The starting design is an antibody Fv that sits against a DUF3240 domain-containing protein from Pseudomonadota, with loops from both chains gathered around a target helix and the stretch that follows it.

Target sequence: MADFCLTLICPPTVEEKLLDVLLANAGSEVFTSTPTHSHGSGQQRLSATEQVMGRSRAMQVSVLLTTEELEQLRALLQRDFAGTGVRYWATPLALDGEFA

Starting design: VH: EVQLVESGGVLVKPGGSLKLSCAASGFTSRNFLDSWVRQTPEKRLEWVATIYDPLGYIYYTDDVKGRFTVSRDNARNNLFLQMSHLRSEDTGIYYCSRFVIKTKLFFWGRGTTLTVSS VL: DIQMTQSPTSLSVSVGETVTITCRISENVYNALAWYQQKEGKSPQLLVYAASNLADGVPSRFSGSGSGTQYSLKINSLQSEDFGNYYCQHYGLHPWTFGGGTKVEIK

Co-folded model of the target and the binder:
């Protein structure tokens, strides 16, 4: 039974590495991924071409985790993904389940 | 009991094509990565291809890119490896391996033997 | 690509001896490291996963340790059924790779 939904926004430069690490280490039955765009982060001024887009390509990943799994995964990611631009948040779950 | 059963390995001439199959049964988890692993006559083990359908994640080792295609039939819980332009270096025992994400356990089949020879 | 160096390549030992096999890896694999035993004519059998966890049914005389770029498999008081080939394997980043193997044989 999961306690949290961890959501990560991952830039393309570390996308495969993050997925590899999550697939090997997260230990979750529930795992989703969505292409997305990241806005405004770390940019002071966009080039003329980038101004038309106004954003950077990214991947959003969501993982359902127990409290212990979340803390272990956060520690791992924080050590090895520092400075990569990966952003995250964790949302507590009121409940989770699967209709069998 | 969990089980992985490979089939389709035969003797094939260089340049030929072949499709390997792996039938999985007894698994309760629906969240896993399936792989093909080959063991050369020299006993080296090599990951050939890995697939995780939910994310569209597919990996191939470099020397098989463009020649091999991994796929799954989720309804029948089957894994496939479609191989073309086979070379003598592709000779080996091909294993089906499943990594169950929740338990972090690897499960293996008994293997199917492919020989690529004139 | 991640380079794995497994040592030793072979061991000749007697029943009751303690054996250590090591795997050095060219970069951090985040403890996603497994050890396998392979008997002649059989598929690989999982011994250790996530660096230090024993798979179900594996005797407690086997243990895994290490972190980062160096990992070890230890067999305490080796038994006659422990002779065979041993492989380390990482699954931390693609490509997943195996060590070159260690043949453990009776002296």
């Amino acid at each position: 039974m999961a306690d949290f939904c961890l959501t990560l926004i991952c830039p393309p430069t570390v996308e495969e590495k993050l997925l590899d690490v999550l697939l090997a280490n997260a230990g979750s039955e529930v795992f989703t991924s969505t292409p997305t765009h990241s806005h405004g982060s770390g940019q002071q001024r966009l080039s003329a071409t980038e101004q038309v887009m106004g954003r950077s390509r990214a991947m959003q990943v969501s993982v359902l985790l127990t409290t212990e799994e979340l803390e272990q995964l956060r520690a791992l990611l924080q050590r090895d993904f520092a400075g990569t631009g990966v952003r995250y948040w964790a949302t507590p779950l009121a409940l989770d389940g699967e209709f069998a | 009991e969990v089980q992985l059963v490979e089939s389709g390995g035969v003797l094939v001439k260089p340049g030929g094509s072949l499709k390997l199959s792996c039938a999985a049964s007894g698994f309760t988890s629906r969240n896993f990565l399936d792989s093909w692993v080959r063991q050369t006559p020299e006993k080296r083990l090599e990951w050939v291809a890995t697939i995780y359908d939910p994310l569209g994640y597919i990996y191939y080792t470099d020397d098989v890119k463009g020649r091999f295609t991994v796929s799954r039939d989720n309804a029948r819980n089957n894994l496939f490896l479609q191989m073309s332009h086979l070379r003598s270096e592709d000779t080996g025992i091909y294993y089906c391996s499943r990594f169950v994400i929740k338990t972090k356990l690897f499960f293996w089949g008994r293997g199917t033997t492919l020989t690529v020879s004139s | 690509d991640i380079q794995m160096t497994q040592s030793p390549t072979s061991l000749s030992v007697s029943v009751g001896e303690t054996v250590t096999i090591t795997c050095r890896i060219s970069e951090n694999v985040y403890n996603a490291l497994a050890w396998y035993q392979q008997k002649e004519g059989k598929s690989p059998q999982l011994l250790v996963y996530a660096a230090s966890n024993l798979a179900d049914g594996v005797p407690s005389r086997f243990s895994g340790s290490g972190s980062g770029t160096q990992y070890s498999l230890k067999i305490n008081s080796l038994q006659s059924e422990d002779f065979g080939n041993y492989y380390c394997q990482h699954y931390g980043l693609h490509p997943w790779t195996f060590g070159g193997g260690t043949k453990v044989e009776i002296k």

All structures and binding outcomes here are computational predictions, and none has been measured. H: and L: mark the antibody's heavy and light chains, each numbered sequentially, while unprefixed residues belong to the target.

H:Leu33, H:Tyr52 and H:Leu55 cover a hydrophobic patch around Leu23 and Phe31, and H:Phe99 and L:Tyr91 rest on Ala24. H:Tyr57 and L:His94 hydrogen-bond to Asp20, and L:Tyr30 lies across Lys17, Val21, Leu76 and Asp80. This is our first working design.

Are H:S29T, L:Y30D and L:Y91L likely to harm binding? Yes, they are predicted to be harmful, and the variant cannot be placed reliably. Aspartate in CDR-L1 removes the ring that packs on Val21 and may repel Asp80, while leucine in CDR-L3 replaces an aromatic contact with Ala24. H:Ser29 only grazes Glu29 to begin with.

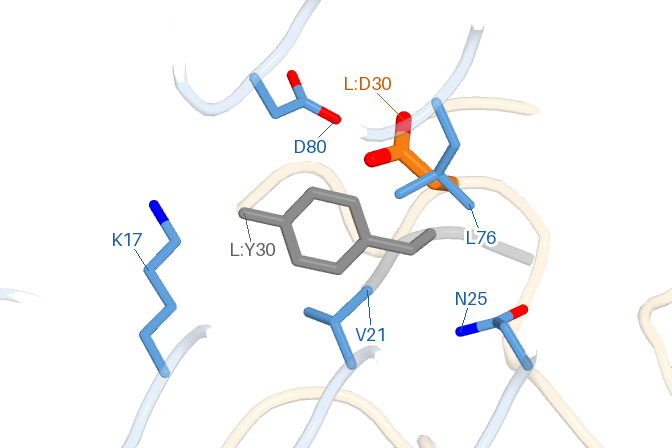
L:Y30D overlaid on the earlier pose near Lys17, Val21 and Asp80, with the old side chain gray, the new one orange and target residues blue. These views use one predicted model apiece and draw its polar contacts as dashes; some don't hold up in repeat predictions, and the text doesn't count them.

Which direction does predicted binding move with H:Y57R, H:I101L and L:L93V? Upward, so this becomes the working design. In CDR-H2, H:Arg57 trades tyrosine's hydrogen bond to Asp20 for a salt bridge with Glu16 and packing on Leu19, and H:Tyr59 picks up Asp20. H:Leu101 makes only light contact where isoleucine packed on Gly27, and position L:93 shifts from Lys17 to Asp20. A positive charge beside an acidic helix face is a plausible source of the gain, though it is not tested alone.

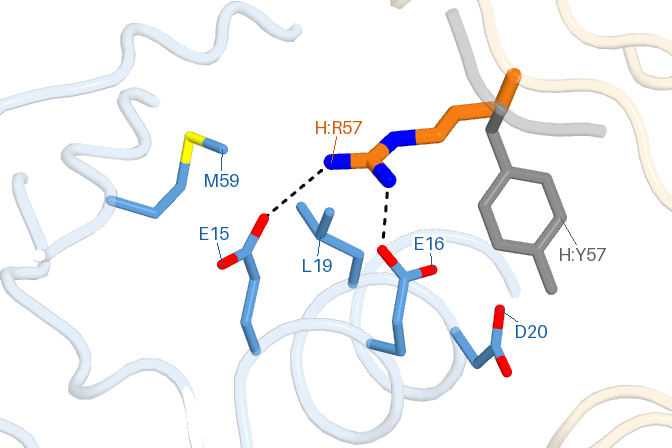
H:Y57R beside Glu16, Leu19 and Asp20.

Is complex formation favoured or disfavoured by H:F99L and L:N28R? Strongly disfavoured in the prediction, with no dependable pose. Leucine may fill the space between CDR-H3 and Ala24 less well than phenylalanine. L:Asn28 only brushes Asp80, and an arginine there could run into the like charge of Arg79.

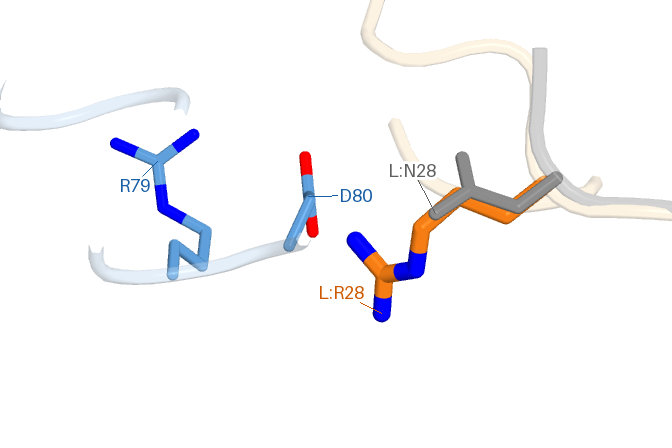
L:N28R overlaid on the earlier pose near Arg79 and Asp80.

Do H:R30N and L:Y30L favour binding or disfavour it? The model says they disfavour it. H:Asn30 loses arginine's salt bridge to Glu98, and its CDR-H1 neighbour H:Asn31 lets go of the Ser28 backbone. L:Leu30 packs only on Leu76, giving up tyrosine's broad footprint and its hydrogen bond to Lys17.

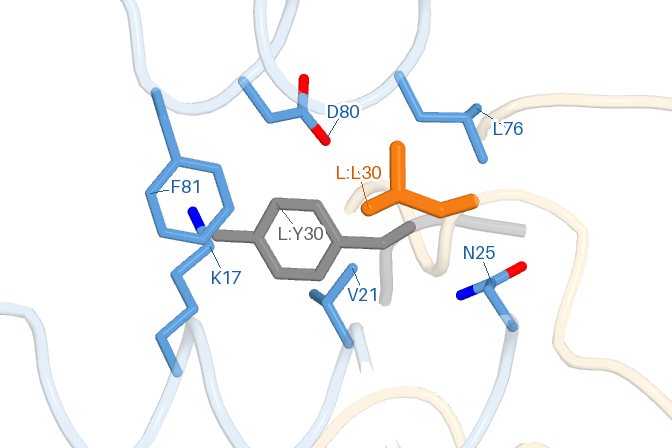
L:Y30L among Lys17, Val21, Leu76 and Asp80.

Are H:Y59I and L:Y30R likely to be harmful? No, they are likely beneficial, and both join the working design. L:Arg30 packs along Val21 and Leu76, forms a salt bridge with Asp80 and makes a backbone hydrogen bond with Asn25, apparently tolerating the nearby positive charge of Lys17. H:Ile59 gives up the bond to Asp20, but H:Arg57 gains one to the Glu16 backbone and H:Leu101 settles onto Leu23.

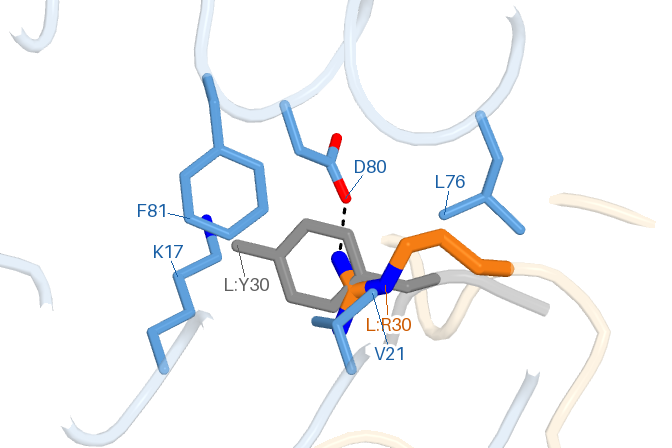
L:Y30R among Lys17, Val21, Leu76 and Asp80.

Which way does binding move with H:N31L and H:K102Y? Sharply downward in the prediction, leaving the pose uncertain. Leucine has no amide to reproduce H:Asn31's hydrogen bonds to the Ser28 and Glu29 backbone. Tyrosine removes the charge of H:Lys102, which packs on Glu29 and pairs with Glu69. This acidic edge probably needs polar partners.

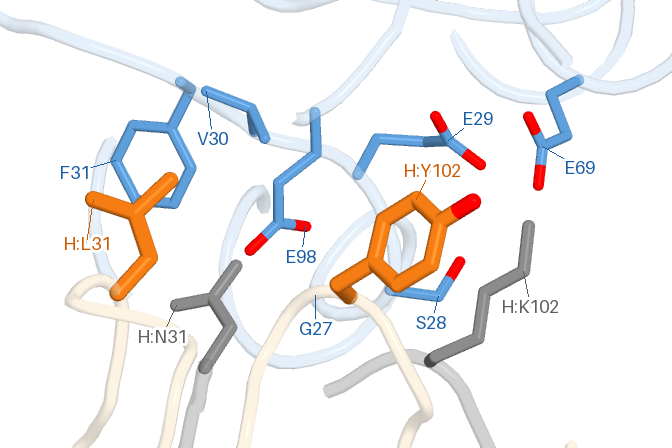
H:N31L and H:K102Y near Ser28, Glu29 and Glu69.

Is the complex favoured or disfavoured by H:L55F and L:G92R? It is predicted to be heavily disfavoured, and no trustworthy arrangement emerges. H:Leu55 fits against the strand from Phe31 to Ser33, where a ring may be the wrong shape. L:Gly92 lies just off Asp20 and Val21, possibly leaving too little room for arginine.

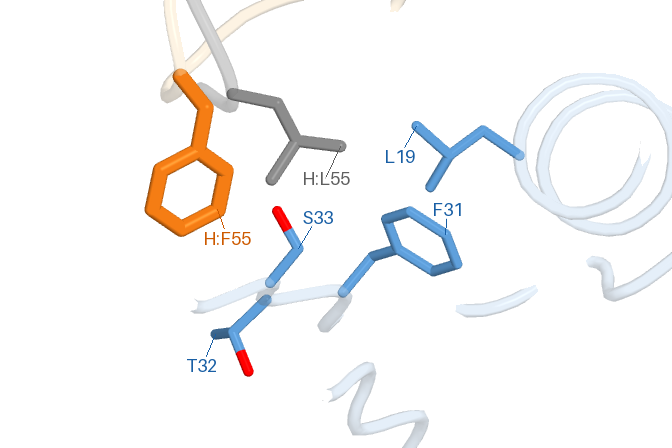
L55F on the heavy chain overlaid on the earlier pose near Phe31, Thr32 and Ser33.

Do H:L33F and H:Y52R favour binding or disfavour it? They are expected to disfavour it greatly, and the model finds no convincing fit. Both original residues pack on Leu23, with H:Tyr52 also reaching Phe31. Extra bulk and a partly buried charge could each disturb this patch.

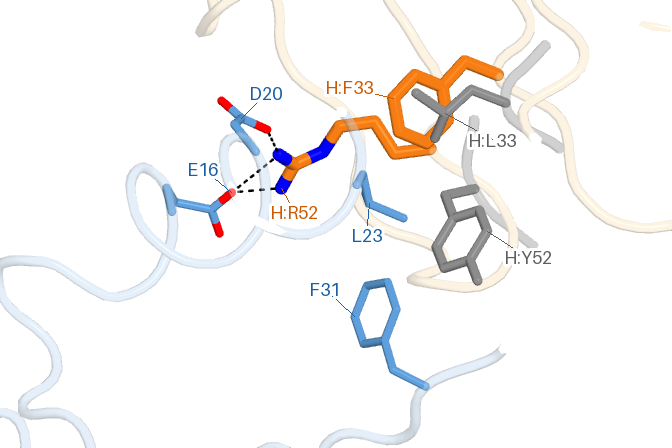
H:Y52R and H:L33F around Leu23 and Phe31.

Are L:R30Y and L:A51I likely to hurt binding? No, they are predicted to help, and the working design takes both. The restored tyrosine exchanges the Asp80 salt bridge for a hydrogen bond to Lys17, removes the like-charge pairing and packs on Phe81. L:Asn28 now bonds to Asp80, L:Asn31 packs on Leu76, and L:Gly92 makes a backbone bond with Val21, although H:Arg57 leaves Leu19. Position L:51, in CDR-L2, has no lasting target contact before or after, so contacts do not explain any part it plays.

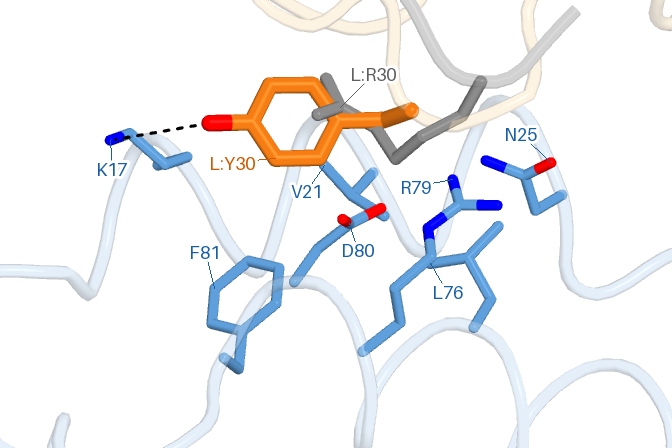
L:R30Y among Lys17, Val21, Asp80 and Phe81.

Where does predicted binding go with H:S29F, H:R30G and H:L101D? Downward. Phenylalanine drops H:Ser29's hydrogen bond to Glu29, glycine removes the Glu98 salt bridge, and aspartate abandons the packing on Leu23. The link between H:Lys102 and Glu69 also disappears. With so many losses together, no single cause stands out.

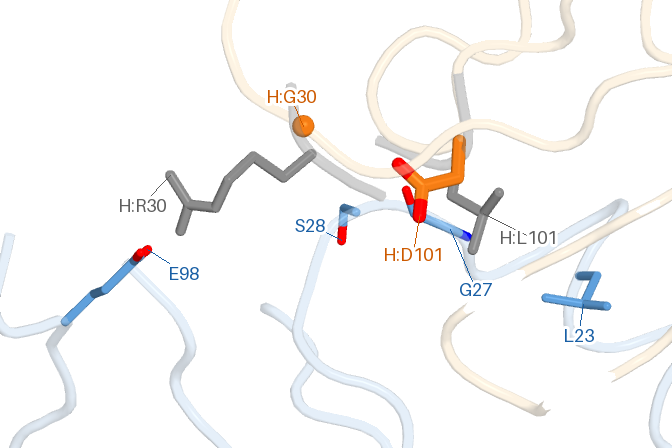
H:L101D and H:R30G with Leu23, Gly27, Ser28 and Glu98.

Is complex formation favoured or disfavoured by H:L55N and L:Y30V? The prediction is strongly against it, with no settled pose. Asparagine puts a polar amide against Phe31, while valine is short and cannot hydrogen-bond to Lys17. Each substitution probably thins the packing on its side of the interface.

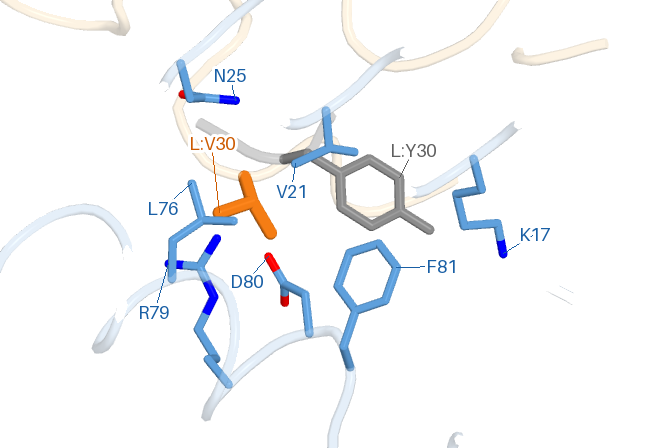
L:Y30V overlaid on the earlier pose near Lys17, Val21 and Phe81.

Do H:L55E and H:L101E favour binding or disfavour it? They disfavour it severely in the model, which cannot position the antibody with confidence. Leucines that cover Phe31 and Leu23 both become carboxylates. These are costly to shield from water and may also be repelled by the acidic residues nearby.

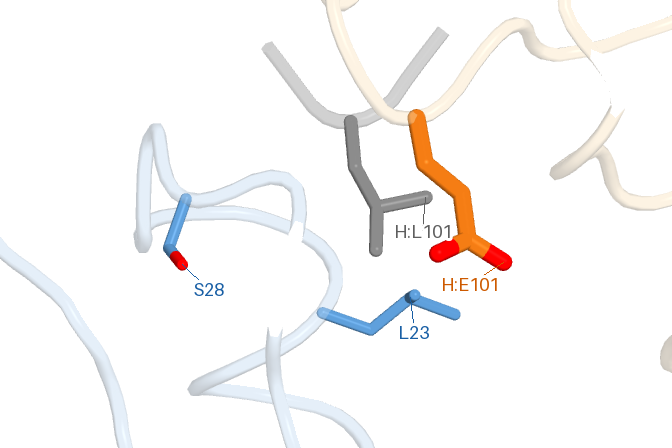
H:L101E near Leu23 and Ser28.

Are L:N28R and L:Y91D likely to be harmful? Yes, very harmful by prediction, and the pose is unresolved. Arginine displaces the asparagine that now bonds to Asp80, and aspartate offers a charge to the methyl group of Ala24. Both variants with L:Arg28 fare badly, though each carries another plausible cause.

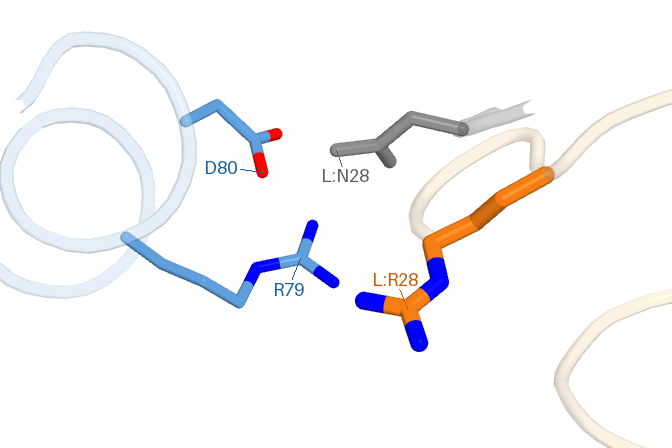
L:N28R beside Arg79 and Asp80.

Which direction does binding take with H:L33A and L:Y30T? Steeply downward, according to the model. H:Ala33 no longer reaches Leu23. L:Thr30 keeps Val21 and hydrogen-bonds to Asp80, but loses Lys17 and Phe81. CDR-L3 contacts with Asp20 and Val21 also go, as does the Glu69 salt bridge, suggesting that shorter side chains loosen the wider fit.

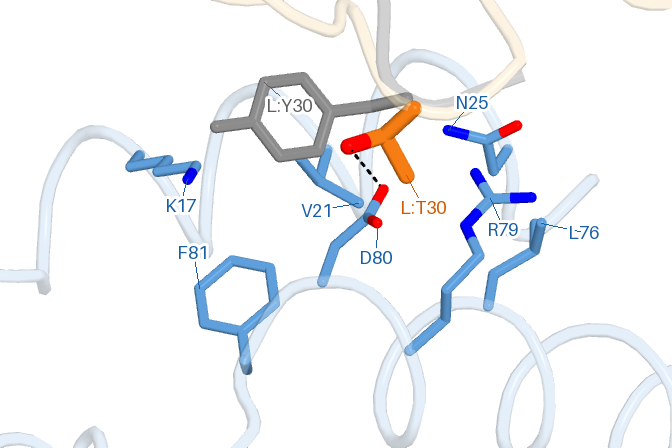
L:Y30T among Lys17, Val21, Asp80 and Phe81.

Is the complex favoured or disfavoured by H:R57V, L:Y30F and L:N31S? Greatly disfavoured in the prediction, with no reliable placement. Valine cannot make H:Arg57's salt bridges to Glu16 and Asp20. Phenylalanine keeps the ring but lacks the hydroxyl for Lys17, and serine offers Leu76 less surface. The hydroxyl's own worth therefore remains unknown.

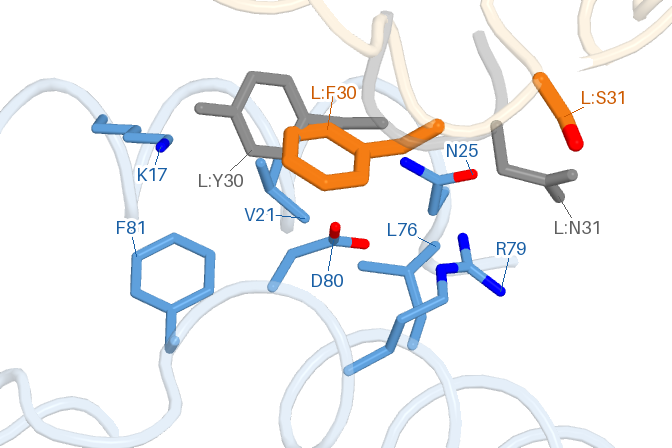
L:Y30F and L:N31S near Lys17, Leu76 and Asp80.

Do H:L33I and H:L101E favour binding or disfavour it? They are predicted to disfavour it. H:Ile33 still packs on Leu23, but H:Glu101 only skims it, and H:Lys102 loses Glu69. Glutamate looks the likelier cause, since every variant with an acid at H:101 falls behind, though always alongside other substitutions.

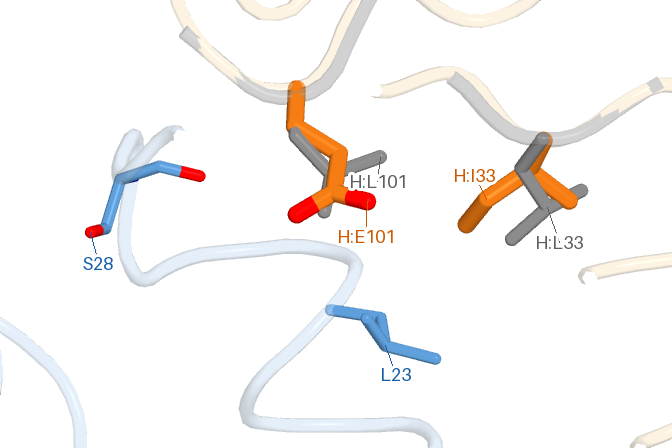
H:L101E and H:L33I near Leu23 and Ser28.

The best design overall is the one reached with L:R30Y and L:A51I. It differs from the start by H:Y57R, H:Y59I, H:I101L, L:A51I and L:L93V, and is predicted to bind far better, with a confidently modelled interface.

Final design: VH: EVQLVESGGVLVKPGGSLKLSCAASGFTSRNFLDSWVRQTPEKRLEWVATIYDPLGRIIYTDDVKGRFTVSRDNARNNLFLQMSHLRSEDTGIYYCSRFVLKTKLFFWGRGTTLTVSS VL: DIQMTQSPTSLSVSVGETVTITCRISENVYNALAWYQQKEGKSPQLLVYAISNLADGVPSRFSGSGSGTQYSLKINSLQSEDFGNYYCQHYGVHPWTFGGGTKVEIK

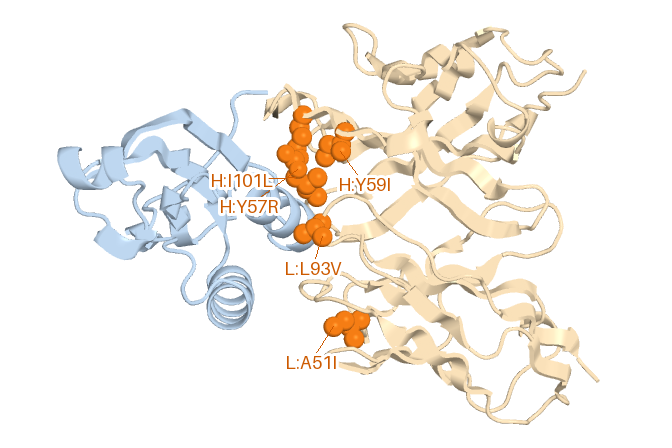
The final complex, with the target pale blue, the binder pale orange and side chains that differ from the start as orange spheres.

The predictions favour a closely fitted hydrophobic centre: leucines at H:33, H:55 and H:101 with tyrosine at H:52 over Leu23 and Phe31, and aromatic rings at H:99 and L:91 against Ala24. Around it, they favour positive partners for the target's acids, with H:Arg57 facing Glu16 and Asp20, H:Arg30 facing Glu98, and H:Lys102 facing Glu69. H:Asn31, L:Asn28 and L:His94 supply hydrogen bonds, and L:Gly92 lets the backbone approach Val21. L:30 does best with a long side chain that both packs and has a polar tip, either tyrosine or arginine.

Because the substitutions come in groups, these preferences are inferences. They argue against placing charges on the hydrophobic centre, enlarging or shrinking its leucines, shortening L:30, putting arginine at L:28, and removing the salt bridges at the rim.